# Side-chain variants of a minibinder against a Bacillota thioredoxin family protein

The binder covered a surface of its target, a thioredoxin family protein from Bacillota, where a helix bearing nonpolar side chains and arginines adjoined loops carrying a tryptophan and several charged residues.

Target sequence: MLMRELYEKGIKYNEFLEEADQKYRREFEKCYEDIKLSEKTLERIEKITEKIRVLVFAEPWCPDCIVSLPVLKKIAEINGLIDFAILPREGYEDFLEKYKYEGKPRIPTFIFLNEKYEELGAFVEIPQMLKDIYARGYQPDIIVARREYRQGKYSEVIAGDFLQIIEGSKKAGDGER

Starting sequence of the 63-residue, two-helix binder: NNFTIAQTRRLIDIAQELIAGEKEVIRTKPKYASDYEPDLRQFQAALAQLQKLLARLIAEGGN

Modelled complex:
């Protein structure tokens, strides 16, 4: 019930960009234009046969949103069974407490739902590969990876993390996270 | 470290770029500064370590 209500309040990608300051809109558009997905990733997207809804919490000014949300947009364009709705962080901080990373609610947060609005999993802020690099604690690797991530160079990795959440749910409903 | 002077200068430039990016978000969205200040401090610490490394490499007869 709550997830359905939140999803229905969300706005579409084009409306989200229309409400953004033009400088951020240009950054989203550039990141979108630069996305390159491998043939293997395209095949994985096309194999999804279930209705998937993604509830997204994002802000146009958020650098991590600028590089990750266009990847979801590309996926939804490739497979019409995948759709999403966007809510801001502002006004939803209490709800986002359930999706903390490093003790804080974070954006972007992508909550993957099945056709019954049951949670399949969540992608919070950054891909697992970056989280692993940060956990190792070697500063030169962290600063290089963070810069390359913010430049949009990890679109394939982001897509992979999204797809793993969707594909993992096919194994008898892995439960929520 | 095995970094050359050139590699260390490149890492310094990257750290400065990241610092500038975090500062801009904090400046324009002060309500959310606490989300970005830990990253800013981490990059500032990395910059300080790299600057110290660069000074040592130069003093040791770097190119």
């Amino acid at each position: 019930m709550l997830m359905r209500e939140l999803y229905e309040k969300g706005i579409k990608y084009n409306e989200f960009l229309e409400e953004a300051d033009q400088k951020y809109r240009r950054e989203f558009e550039k990141c979108y234009e630069d996305i390159k997905l491998s043939e293997k990733t395209l095949e994985r997207i096309e194999k999804i046969t279930e209705k998937i809804r993604v509830l997204v919490f994002a802000e146009p000014w958020c650098p991590d949103c600028i590089v990750s949300l266009p990847v979801l947009k590309k996926i939804a364009e490739i497979n019409g069974l995948i759709d999403f709705a966007i809510l801001p962080r502002e006004g939803y901080e209490d709800f986002l407490e359930k999706y903390k990373y490093e003790g804080k609610p974070r954006i972007p947060t992508f909550i993957f739902l099945n056709e019954k609005y049951e949670e399949l999993g969540a992608f919070v802020e950054i891909p697992q590969m970056l989280k692993d690099i940060y956990a190792r604690g070697y500063q030169p690797d962290i600063i290089v990876a963070r810069r390359e991530y913010r430049q949009g160079k990890y679109s394939e990795v982001i897509a992979g993390d999204f797809l793993q959440i969707i594909e993992g749910s096919k194994k008898a409903g892995d439960g929520e996270r | 470290n095995n970094f050359t002077i050139a590699q260390t200068r490149r890492l310094i430039d990257i750290a400065q770029e990241l610092i500038a990016g975090e500062k801009e978000v904090i400046r324009t969205k002060p309500k959310y500064a606490s989300d970005y200040e830990p990253d800013l401090r981490q990059f500032q610490a990395a910059l300080a370590q790299l600057q110290k490394l660069l000074a040592r490499l130069i003093a040791e007869g770097g190119n």

All structures and binding effects were predicted from computer-modelled interfaces, and none was measured. Each design was made from, and compared with, the best one so far, termed the parent sequence.

## Ile14Met

Owing to Ile14Met, the complex was predicted to strengthen. In the binder's first helix, Ile14 had rested against target Ile143 and Arg147. Methionine kept these partners and also reached target Val144, although binder Leu11 lost touch with target Ile143. The longer, flexible side chain probably fitted this nonpolar patch better, and the edit was carried forward.

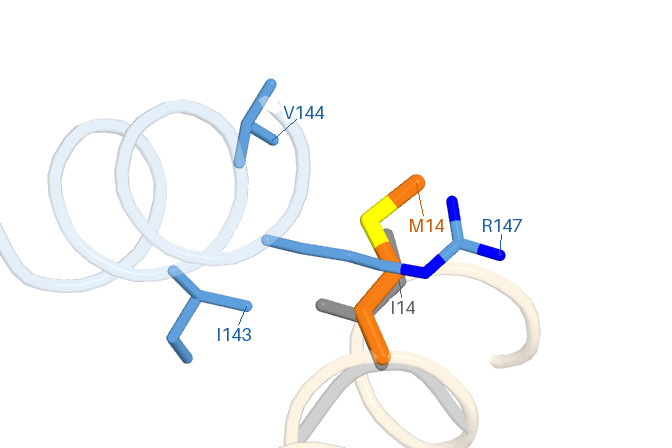
Ile14Met is shown with the old side chain in gray, the new one in orange, and target Ile143, Val144 and Arg147 in blue. Each close-up shows one of several predicted models, with close polar atoms joined by dashes; only those that persist from model to model count as bonds in the text.

## Thr28Ser

With Thr28Ser, the modelled association seemed to hold. Threonine and serine alike only grazed target Tyr24 from the first helix, so the deleted methyl group probably contributed little. The parent sequence was retained.

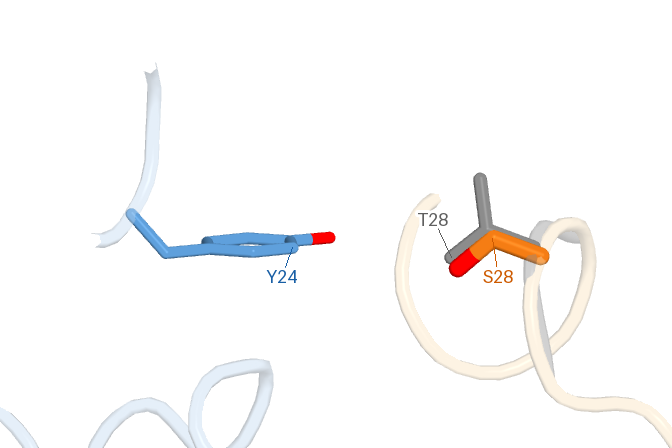
Thr28Ser is shown beside target Tyr24.

## Phe43Tyr

Scoring Phe43Tyr suggested unchanged predicted binding. In the second helix, Phe43 had lain against target Arg146, whereas tyrosine hydrogen-bonded to target Tyr134 and Arg146 and touched Ile143. The new bonds may only have repaid the cost of taking a hydroxyl out of water. The edit was not kept.

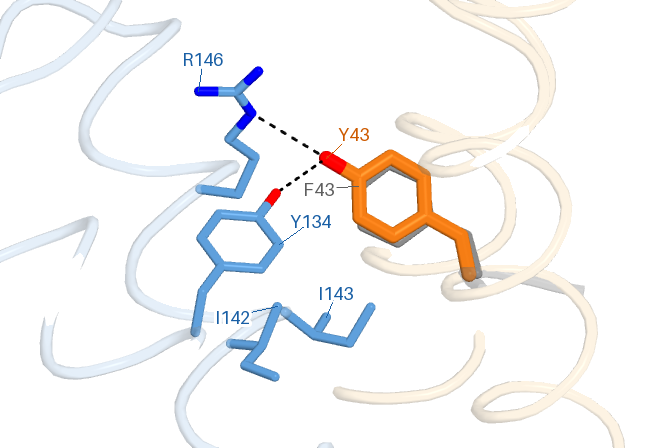
Phe43Tyr is shown with target Tyr134, Ile142, Ile143 and Arg146.

## Asp35Ser

After Asp35Ser, the complex was predicted to stay about as stable as before. This second-helix aspartate had formed a salt bridge with target Arg89 and touched Pro105. Serine hydrogen-bonded to Arg89 and made a backbone hydrogen bond with target Arg106, apparently an even exchange. The parent sequence kept Asp35.

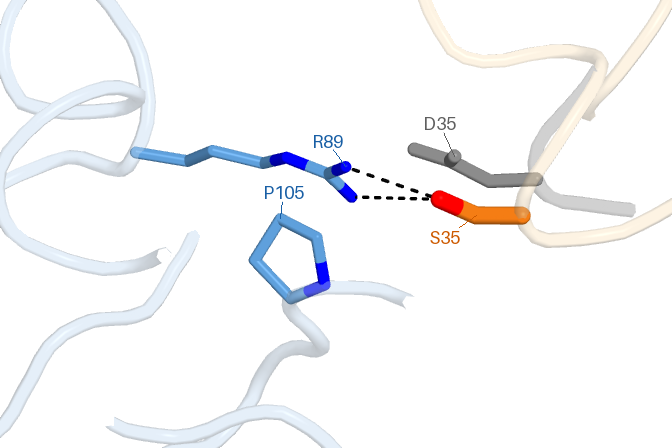
Asp35Ser is shown with target Arg89 and Pro105.

## Leu50Phe

With Leu50Phe, the modelled association seemed to improve. Leucine had scarcely reached target Ile143 from the second helix, but phenylalanine lay against target Gln139, Pro140 and Ile143. Binder Ala15 and Phe43 also came into contact with Ile143. The larger ring probably covered surface that leucine had left exposed, and it joined Met14 in the parent sequence.

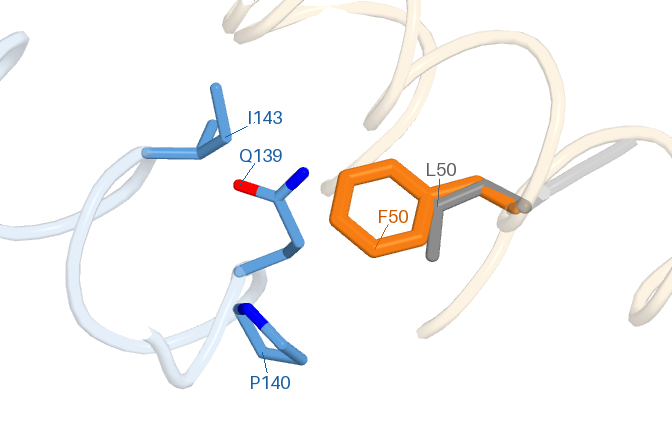
Leu50Phe is shown with target Gln139, Pro140 and Ile143.

## Phe43Ile

Scoring Phe43Ile suggested that predicted binding was about the same. Isoleucine met target Ile143 and Arg146 just as phenylalanine had, implying that an aromatic ring was dispensable here. The edit was set aside.

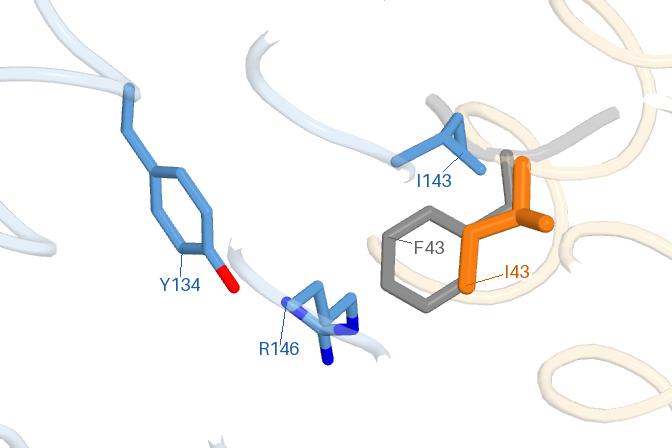
Phe43Ile is shown with target Tyr134, Ile143 and Arg146.

## Asp39Gln

Asp39Gln left the computed stability of the complex essentially as it was. In the second helix, Asp39 had formed salt bridges with target Lys104 and Arg146 but sat near the like-charged target Glu125. Glutamine hydrogen-bonded to Arg146 instead, so lost attraction and relieved repulsion may have cancelled. The parent sequence was unchanged.

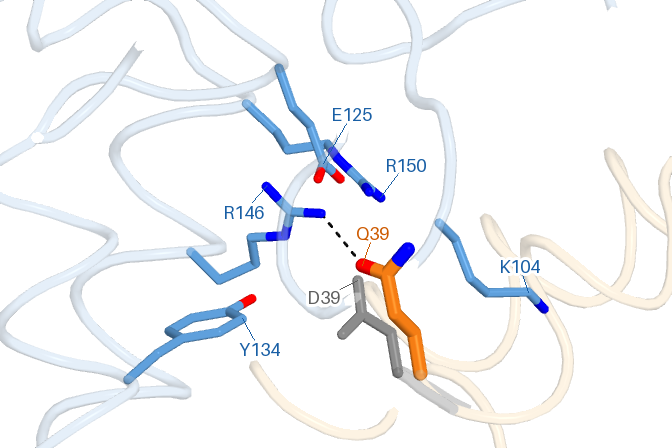
Asp39Gln is shown with target Lys104, Glu125, Tyr134, Arg146 and Arg150.

## Lys29Gln + Phe50Tyr

With Lys29Gln + Phe50Tyr, the predicted association appeared to hold. In the binder's loop, Gln29 preserved lysine's contact with target Trp61 and added a hydrogen bond to it. Tyr50 stayed against target Pro140 and Ile143 but lost Gln139. The edits could have been individually neutral or mutually offsetting, and the pair was not adopted.

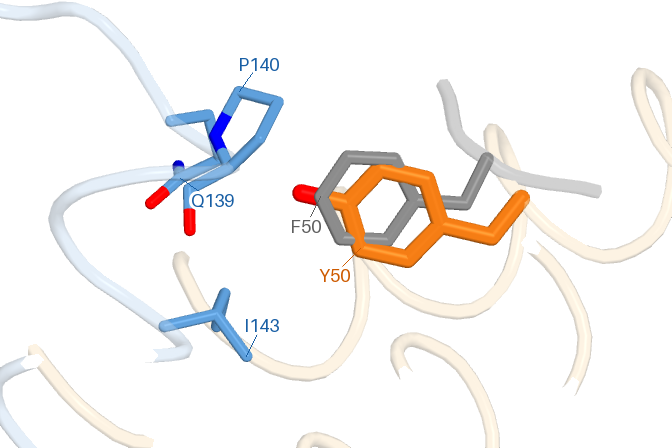
Phe50Tyr is shown with target Gln139, Pro140 and Ile143.

## Lys29Gln + Gln42Leu

Owing to Lys29Gln + Gln42Leu, the modelled complex strengthened. Gln29 rested on target Trp61, as lysine had. In the second helix, Gln42 had touched only target Tyr134, whereas leucine also reached Ile142, and binder Asp39 gained a hydrogen bond to Tyr134. Wider nonpolar contact was a plausible cause, although neither edit was tested alone. Both entered the parent sequence.

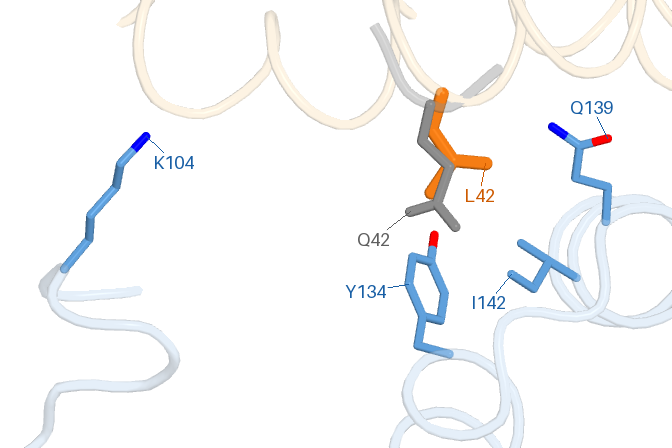
Gln42Leu is shown with target Lys104, Tyr134, Gln139 and Ile142.

## Ala15Phe + Asp39Val

Scoring Ala15Phe + Asp39Val suggested far poorer predicted binding. In the first helix, Ala15 had sat against target Ile143, and phenylalanine extended to Arg147 as well. Val39 touched target Arg146 but gave up aspartate's salt bridge to it and hydrogen bond to Tyr134. Binder Phe3 and Leu11 also lost target Pro140, and binder Met14 lost target Val144. The bulky ring may have displaced the first helix, but its effect could not be separated from the loss of polar bonds. Both edits were discarded.

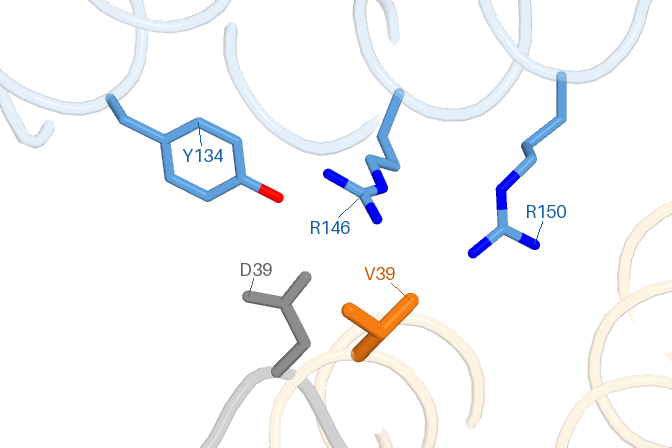
Asp39Val is shown with target Tyr134, Arg146 and Arg150.

## Glu22Arg

After Glu22Arg, the complex was expected to remain about as stable. This first-helix position exchanged a salt bridge with target Arg150 for a positive charge near target Arg146. The contacts did not explain why no penalty followed. The parent sequence kept Glu22.

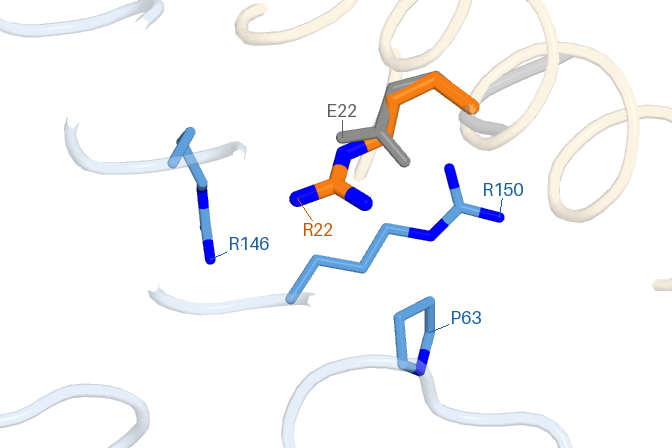
Glu22Arg is shown with target Pro63, Arg146 and Arg150.

## Ala46Gln

With Ala46Gln, the modelled association seemed to deteriorate. Both residues met target Gln139 and Ile143 from the second helix, so the contacts gave no clear reason. A larger, polar side chain may have fitted poorly where a methyl group already reached the target. Alanine was retained.

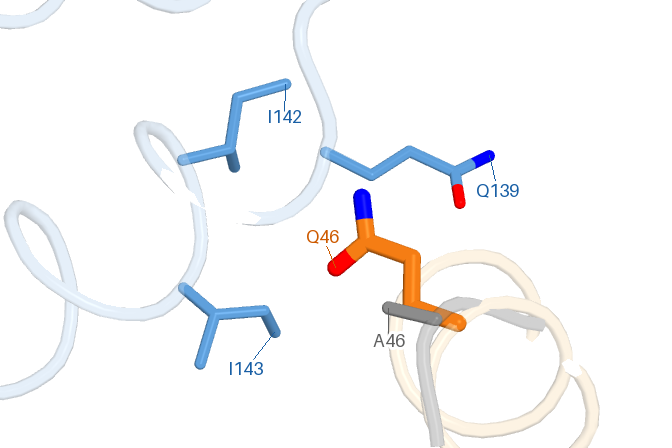
Ala46Gln is shown with target Gln139, Ile142 and Ile143.

## Ala15Met

Scoring Ala15Met pointed to poorer predicted binding. Methionine touched target Ile143, as alanine had, and binder Met14 regained that contact. However, binder Leu42, Ala46 and Phe50 lost target Tyr134, Ile143 and Gln139, respectively. Extra bulk probably disturbed the seating of the second helix, and the edit was dropped.

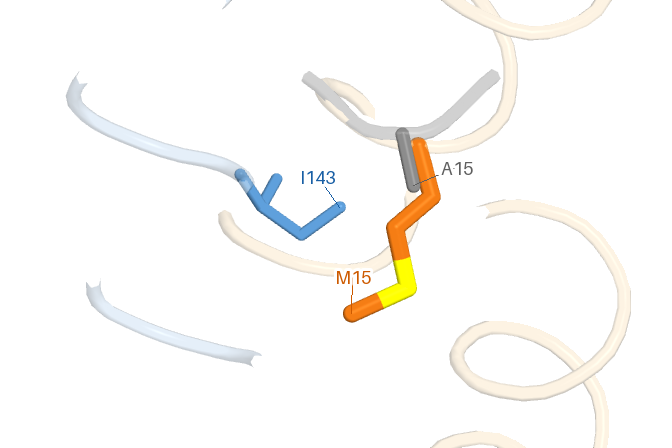
Ala15Met is shown beside target Ile143.

## Tyr32Ser

Tyr32Ser left the complex about as strong in the prediction. From the binder's loop, Tyr32 had leaned on target Trp61 and Arg89 and hydrogen-bonded to Glu93. Serine still touched Trp61 and hydrogen-bonded to Arg89, which apparently sufficed. The parent sequence was retained.

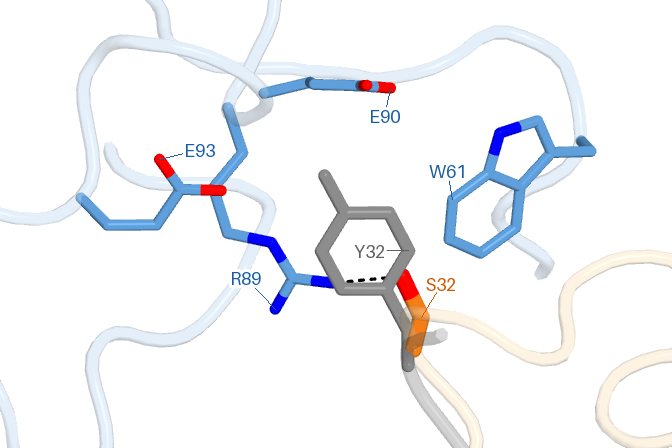
Tyr32Ser is shown with target Trp61, Arg89, Glu90 and Glu93.

## Leu18Asp + Phe50Leu

With Leu18Asp + Phe50Leu, the computed association appeared to worsen. In the first helix, Leu18 had nestled against target Ile143, Arg146 and Arg147. Aspartate kept Arg146 and formed a salt bridge with Arg147, but lost Ile143. Leu50 lost target Gln139 and Pro140 and only brushed Ile143, while binder Leu42 left target Tyr134 and Ile142. Reduced nonpolar contact probably outweighed the new charge pairing, though each edit's share was unresolved. Neither was kept.

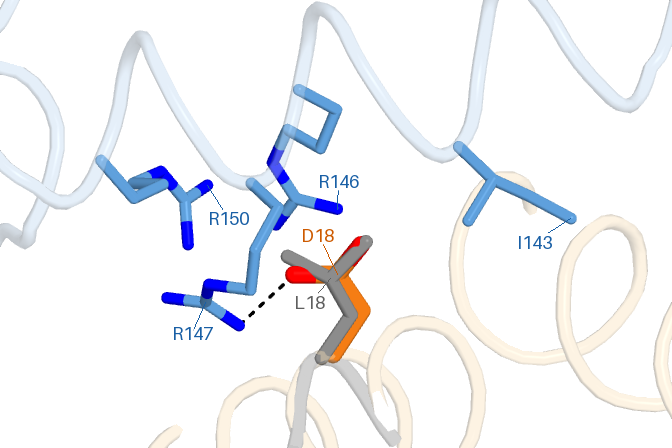
Leu18Asp is shown with target Ile143, Arg146, Arg147 and Arg150.

## Tyr32Asp

Scoring Tyr32Asp suggested little or no change in predicted binding. Aspartate lost tyrosine's hydrogen bond to target Glu93, but stayed against target Trp61 and formed a salt bridge with Arg89. As with serine, a small polar residue seemed able to stand in for the ring. The edit was not adopted.

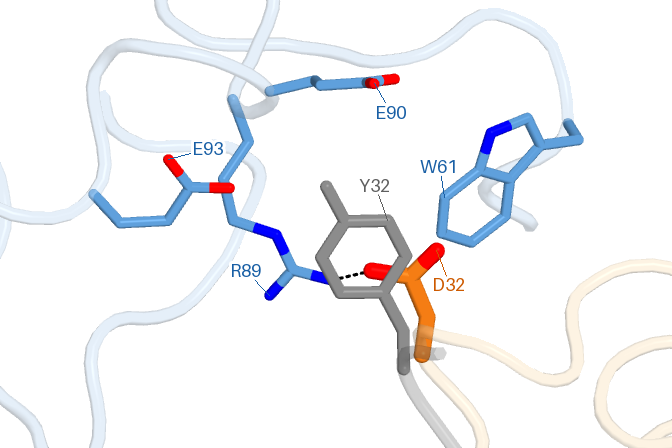
Tyr32Asp is shown with target Trp61, Arg89, Glu90 and Glu93.

## Leu18Tyr

Owing to Leu18Tyr, the complex was predicted to weaken. Tyrosine lay along target Arg146 and Arg150 and hydrogen-bonded to both, but abandoned leucine's contacts with Ile143 and Arg147. Binder Ala15 and Ala46 also lost target Ile143. As in the design containing Asp18, polar bonds apparently failed to replace a close nonpolar fit. Leucine was retained.

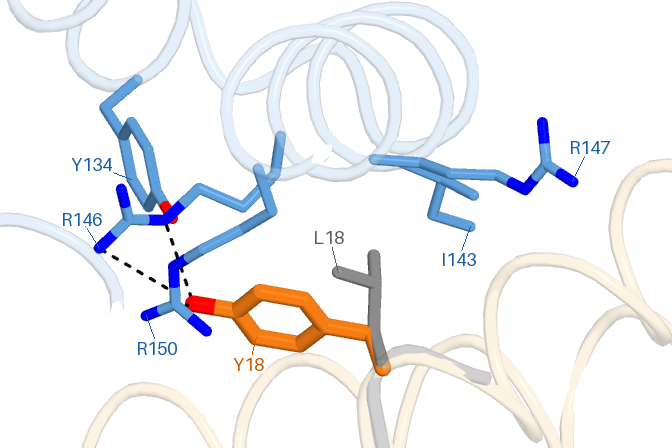
Leu18Tyr is shown with target Tyr134, Ile143, Arg146, Arg147 and Arg150.

## Final sequence and target preferences

The best design carried Ile14Met + Lys29Gln + Gln42Leu + Leu50Phe. Its predicted binding was far better than that of the starting design, and its interface was modelled with confidence.

Final sequence: NNFTIAQTRRLIDMAQELIAGEKEVIRTQPKYASDYEPDLRLFQAALAQFQKLLARLIAEGGN

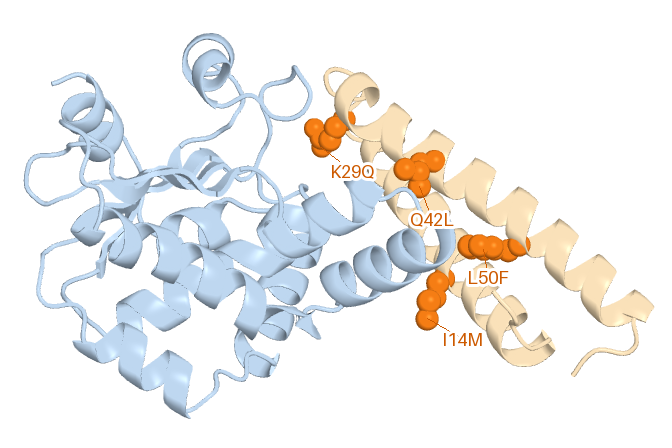
The final complex is shown with the target in pale blue, the binder in pale orange, and side chains that differ from the start as orange spheres.

The predictions favored close nonpolar coverage of the target helix around Ile143. On the binder, this meant methionine at position 14 reaching target Val144, leucine at 18 between target Ile143 and the arginines, and an aromatic ring at 50 against target Pro140. Leucine at 42, beside target Tyr134 and Ile142, was favored together with Gln29. Small residues were preferred at binder positions 15 and 46.

Around this core, binder Val25, Gln29, Tyr32 and Tyr36 covered target Trp61, while binder Glu22, Asp35 and Asp39 paired with target arginines. Binder positions 22, 28, 32, 35, 39 and 43 accepted the single edits tried without predicted gain. The predictions argued against added bulk at 15 or 46 and against trading the nonpolar fit of Leu18 for polar bonds. Valine at 39 remained suspect, having been tested only alongside Phe15.